# Changes to a minibinder against a Paramecium CSN8/PSMD8/EIF3K domain-containing protein

The target is a CSN8/PSMD8/EIF3K domain-containing protein from Paramecium.

Target sequence: MEQKLQLLSSSIQVDPNNPQIPQNLKHLKLEIFNELAANRQATEKHALHFCELEVTYLLISKQIENFELAIERLMKFYNQGLESRDKAHYTGIYLIYLLSFNKFAQYYSQIELLPKDTFSNPFVHFVLQLEYKLSIGSYSDLLGDYHPTGIETVFLERIMDTIRLQTALSANASYKSLTIENAIKLFNVKSVQELQQFAQKQHFKWKFDNHHVYFDNVQNVENPLNSEFLIQNSLRYVHEFDKII

Starting binder sequence: MRRRRRETRAELMRLQRELDRAFFKVLLSIASGSSGSEESEEAWEEFYRQLRKYRRFLERLEQ

All structures and outcomes here are computed predictions, and none has been measured in a laboratory.

## L19I/D20Q

The first candidate carries L19I/D20Q in helix 1 and is expected to be a far weaker binder than its parent, the starting design. In the parent, L19 rests against target F33, and D20 forms salt bridges with target K29 and R73. The candidate cannot be placed reliably on the target. Loss of the negative charge or the altered branching at position 19 could be responsible, and neither change is kept.

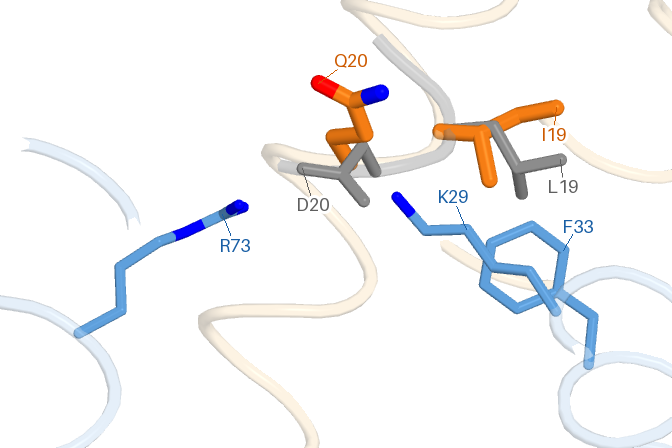
L19I/D20Q is laid onto the parent's pose, with old side chains in gray, new ones in orange and target K29, F33 and R73 in blue. Here and below, any dashes link polar atoms that lie close in one sampled model; the text counts only contacts that most of the models share.

## Y48E

With Y48E in helix 2, the design is expected to be a stronger binder. The tyrosine lies against target A37 and hydrogen-bonds to target R40, whereas the glutamate forms a salt bridge with that arginine. Pairing opposite charges plausibly outweighs the lost ring contact. Binder F23 also exchanges its contact with target I32 for one with C51. This candidate becomes the parent.

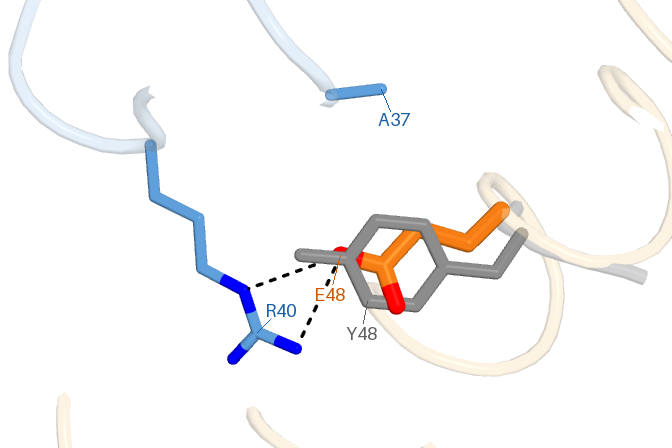
Y48E is shown beside target A37 and R40.

## R21E/F24Y

Together, the helix 1 changes R21E/F24Y are expected to give a stronger binder. Position 21 has no persistent contact with the target before or after. Binder F24 lies against target R73, K76 and F77; the tyrosine stays against R73 and F77 and adds a hydrogen bond to R73. A ring with a polar tip seems suited to this partly aromatic, partly charged surface, although R21E may also contribute. Both changes are carried forward.

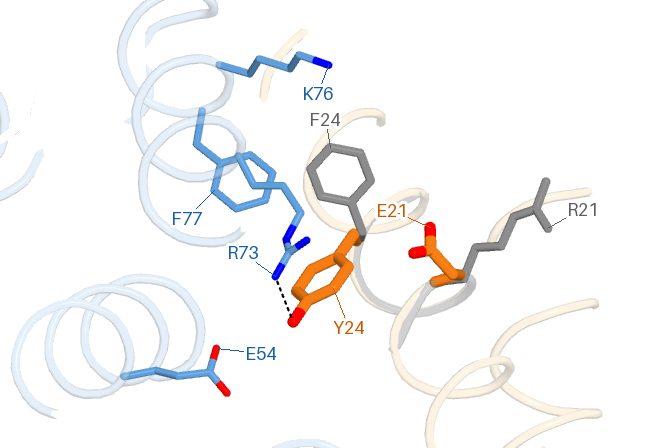
R21E/F24Y is shown with target E54, R73, K76 and F77.

## A31Y/L51K

A much weaker binder is expected from A31Y/L51K. In the parent, A31 in helix 1 fits against target Q80 and L82, while L51 in helix 2 meets target F33. No dependable binding arrangement emerges for the candidate. Tyrosine may crowd the alanine's site, and lysine brings charge to a nonpolar contact, but their effects cannot be separated. The parent stands.

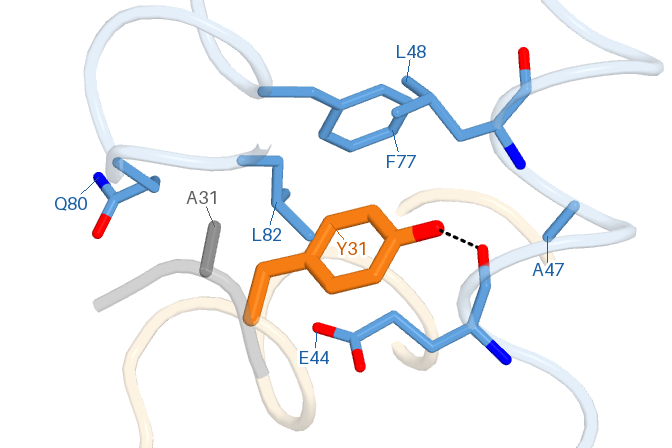
A31Y appears among target E44, A47, L48, F77, Q80 and L82.

## S32T/F47S

The S32T/F47S candidate is expected to be a far weaker binder and is dropped. Binder S32 in helix 1 only grazes target Q80, whereas F47 in helix 2 covers target F33, L36 and A37. The candidate's placement is too uncertain to assign new contacts. Replacing a large hydrophobic ring with a small polar group is the likelier cause, though F47S is not examined alone.

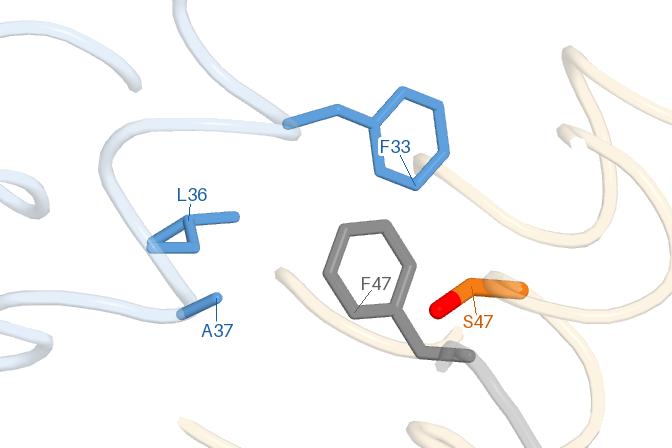
F47S is drawn with target F33, L36 and A37.

## L51H

On its own, L51H is expected to make a much weaker binder. Leucine contacts target F33; histidine retains that contact, reaches target N34 and A37, and hydrogen-bonds to N34. Meanwhile, binder F23 loses touch with target C51. The added contacts do not explain the decline, but partly burying a polar ring may cost more than the hydrogen bond returns. A need for nonpolar character here would also fit the candidate containing L51K. Leucine stays.

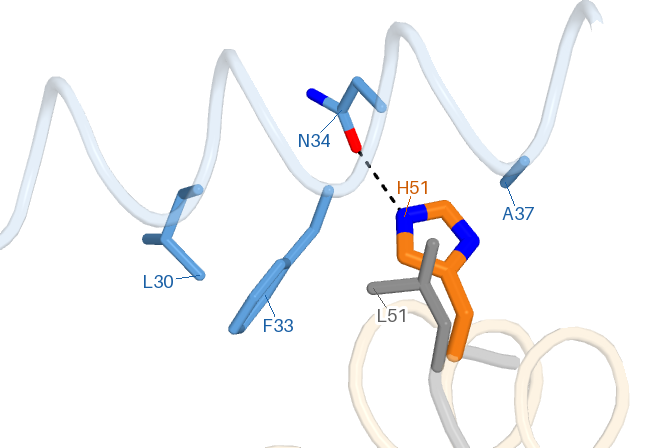
L51H is shown near target L30, F33, N34 and A37.

## Y24L/E48Q

Combining Y24L/E48Q gives what is expected to be a far weaker binder. Leucine still touches target R73 and F77 but lacks the tyrosine's hydrogen bond. Glutamine replaces the salt bridge to target R40 with a hydrogen bond to the backbone of target A37.

Other contacts shift too: binder F23 trades target C51 for I32, binder V26 gains target L36, binder W44 gains target A37, and binder I30 loses target E44. The missing ring, the missing charge or both may underlie the result, and the parent is retained.

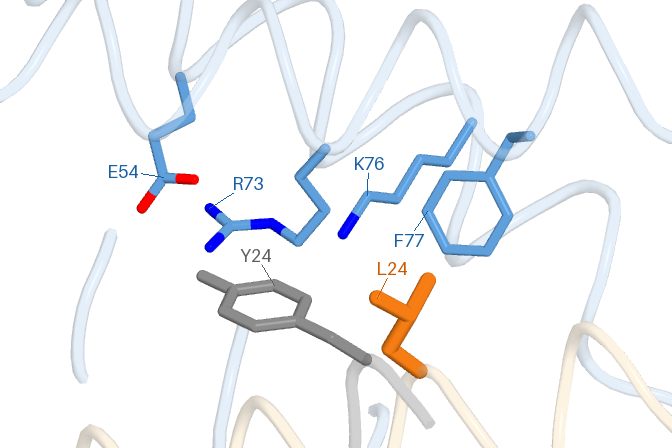
Y24L appears with target E54, R73, K76 and F77.

## E48R

After the charge reversal E48R, the design is expected to be a much weaker binder. Where glutamate pairs with target R40, the new arginine puts another positive charge close to it. Repulsion in place of attraction is the natural inference, and the change is discarded.

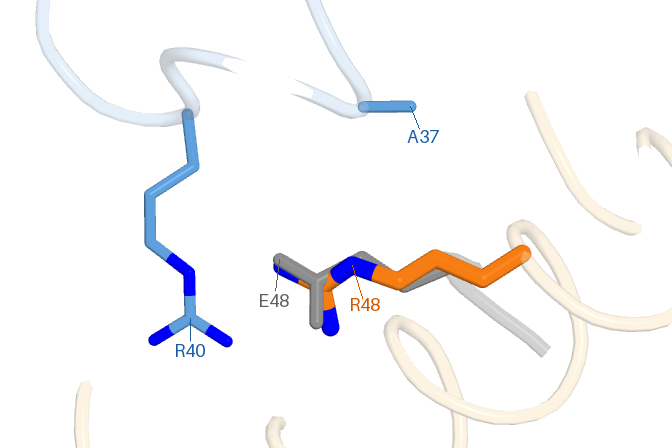
E48R is drawn next to target A37 and R40.

## F23Y/A31L

The helix 1 pair F23Y/A31L is expected to yield a far weaker binder. Binder F23 sits among target F33, L36, A47 and C51; tyrosine keeps F33 and L36 but contacts I32 instead of A47 and C51. At binder position 31, leucine keeps target L82, loses Q80 and reaches E44 and F77.

In addition, binder D20 comes close to the similarly charged target E54, binder Y24 loses its hydrogen bond to target R73, and binder I30 parts from target E44. The larger side chains may alter how the helix is seated, though neither can be singled out. Neither is kept.

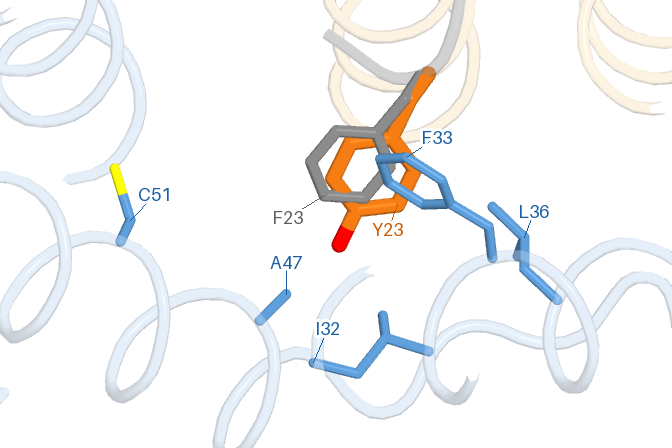
F23Y is shown among target I32, F33, L36, A47 and C51.

## Y24F/E48D

Relative to the parent, Y24F/E48D is expected to be a much weaker binder. Phenylalanine lies against target R73, K76 and F77 without the tyrosine's hydrogen bond. Aspartate, shorter than glutamate, loses the salt bridge to target R40 and only brushes target A37. A new salt bridge between binder E21 and target R73 apparently does not compensate. The parent is unchanged.

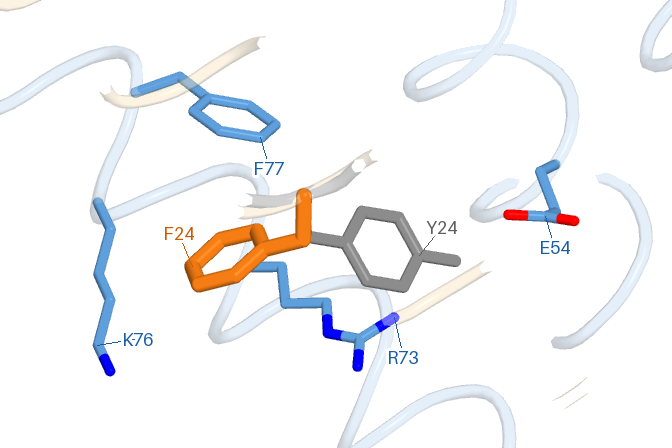
Y24F is drawn with target E54, R73, K76 and F77.

## E48D

E48D alone is expected to produce a weaker binder. Here aspartate preserves the salt bridge to target R40, so the contacts do not account for the difference; the longer glutamate may reach with better geometry. The decline is smaller than with Y24F/E48D, suggesting that the hydroxyl of binder Y24 helps, at least alongside aspartate. Glutamate is retained.

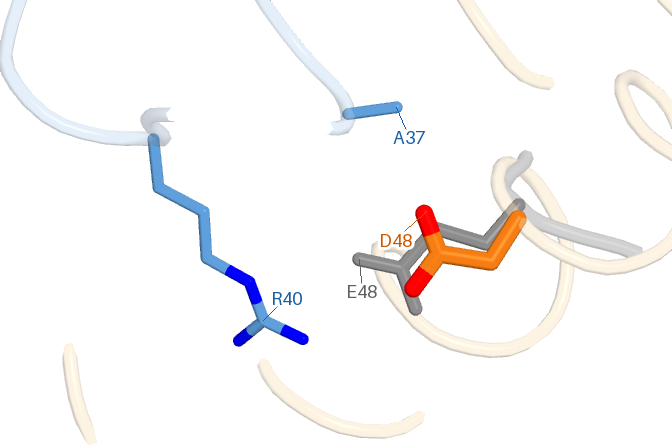
E48D appears beside target A37 and R40.

## D20S/E41I

A far weaker binder is expected with D20S/E41I. In the parent, D20 in helix 1 forms a salt bridge with target K29, and E41 in helix 2 forms one with target R40. Without these acids, the prediction settles on no trustworthy complex. Either pairing may matter: both candidates that remove D20 fare poorly, but each carries a second change. The parent keeps both residues.

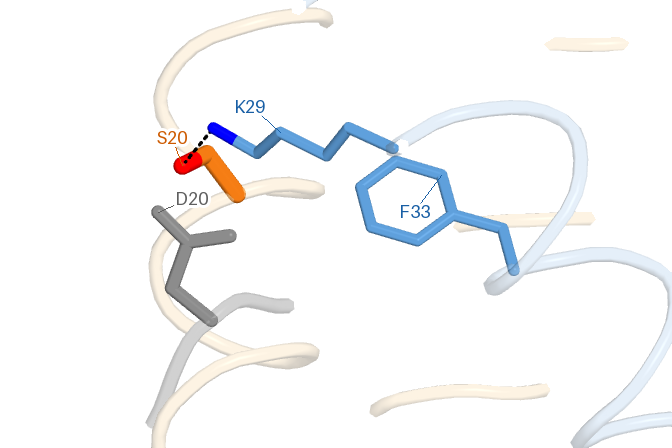
D20S is shown with target K29 and F33.

## I30R

The I30R candidate is expected to bind about as strongly as the parent. Isoleucine in helix 1 leans against target E44, while arginine forms a salt bridge with it and hydrogen-bonds to the backbone of target R40 and A42. The cost of ordering a flexible, charged side chain and stripping away its water may cancel these gains. The change is not adopted.

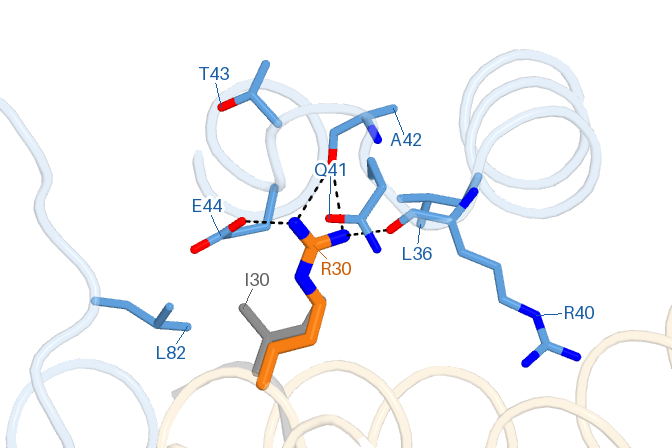
I30R is drawn among target L36, R40, Q41, A42, T43, E44 and L82.

## L27M

Introducing L27M in helix 1 is expected to make a stronger binder. Methionine keeps the leucine's contacts with target A47 and F77 and extends to target L48, so its longer, unbranched chain probably fits this hydrophobic patch better. Binder E21 gains a salt bridge with target R73 as binder Y24 loses its hydrogen bond to that residue, suggesting that this particular bond is dispensable. The candidate becomes the parent.

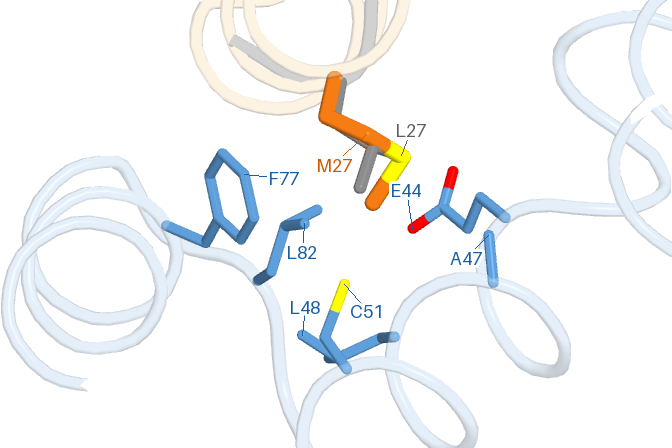
L27M appears with target E44, A47, L48, C51, F77 and L82.

## M13A

With M13A, the binder is expected to be neither appreciably stronger nor weaker. Neither side chain at this helix 1 position makes lasting contact with the target, which is consistent with the neutral result. The parent keeps methionine.

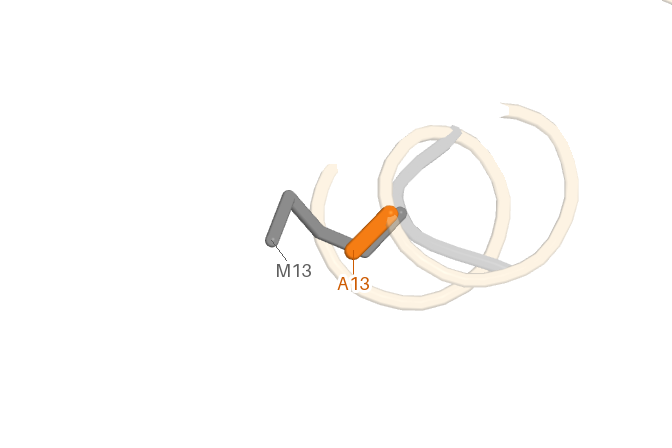
M13A is shown with no target residue near enough to be drawn.

## R21E/F24Y/L27M/Y48E

The best design overall carries R21E/F24Y/L27M/Y48E. It is expected to be a far stronger binder than the starting design, and its interface is predicted with confidence.

Final binder sequence: MRRRRRETRAELMRLQRELDEAFYKVMLSIASGSSGSEESEEAWEEFERQLRKYRRFLERLEQ

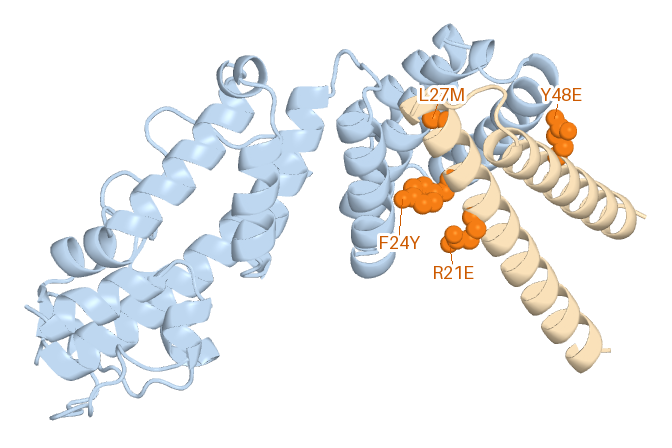
The whole final complex shows the target in pale blue, the binder in pale orange and the R21E/F24Y/L27M/Y48E side chains as orange spheres.

The predictions favor a hydrophobic center bordered by acidic side chains. Binder L19, F23, F47 and L51 gather around target F33, and binder W44 lies against target L36 and R40. Binder Y24, M27 and L28 meet target F77, with methionine preferred to leucine at position 27 and, on less direct evidence, tyrosine preferred at 24. Among the acids, binder D20 pairs with target K29, binder E21 with target R73, and binder E41 and E48 with target R40. The clearest preference is for glutamate at position 48.

The predictions disfavor a positive charge or a shorter acid at binder position 48, and histidine at 51. Paired changes also caution against removing the acids at 20 and 41, losing the ring at 47, placing lysine at 51 or enlarging 23 and 31, although the individual costs remain unresolved. Extra polar contacts, as at positions 30 and 51, do not by themselves improve predicted binding.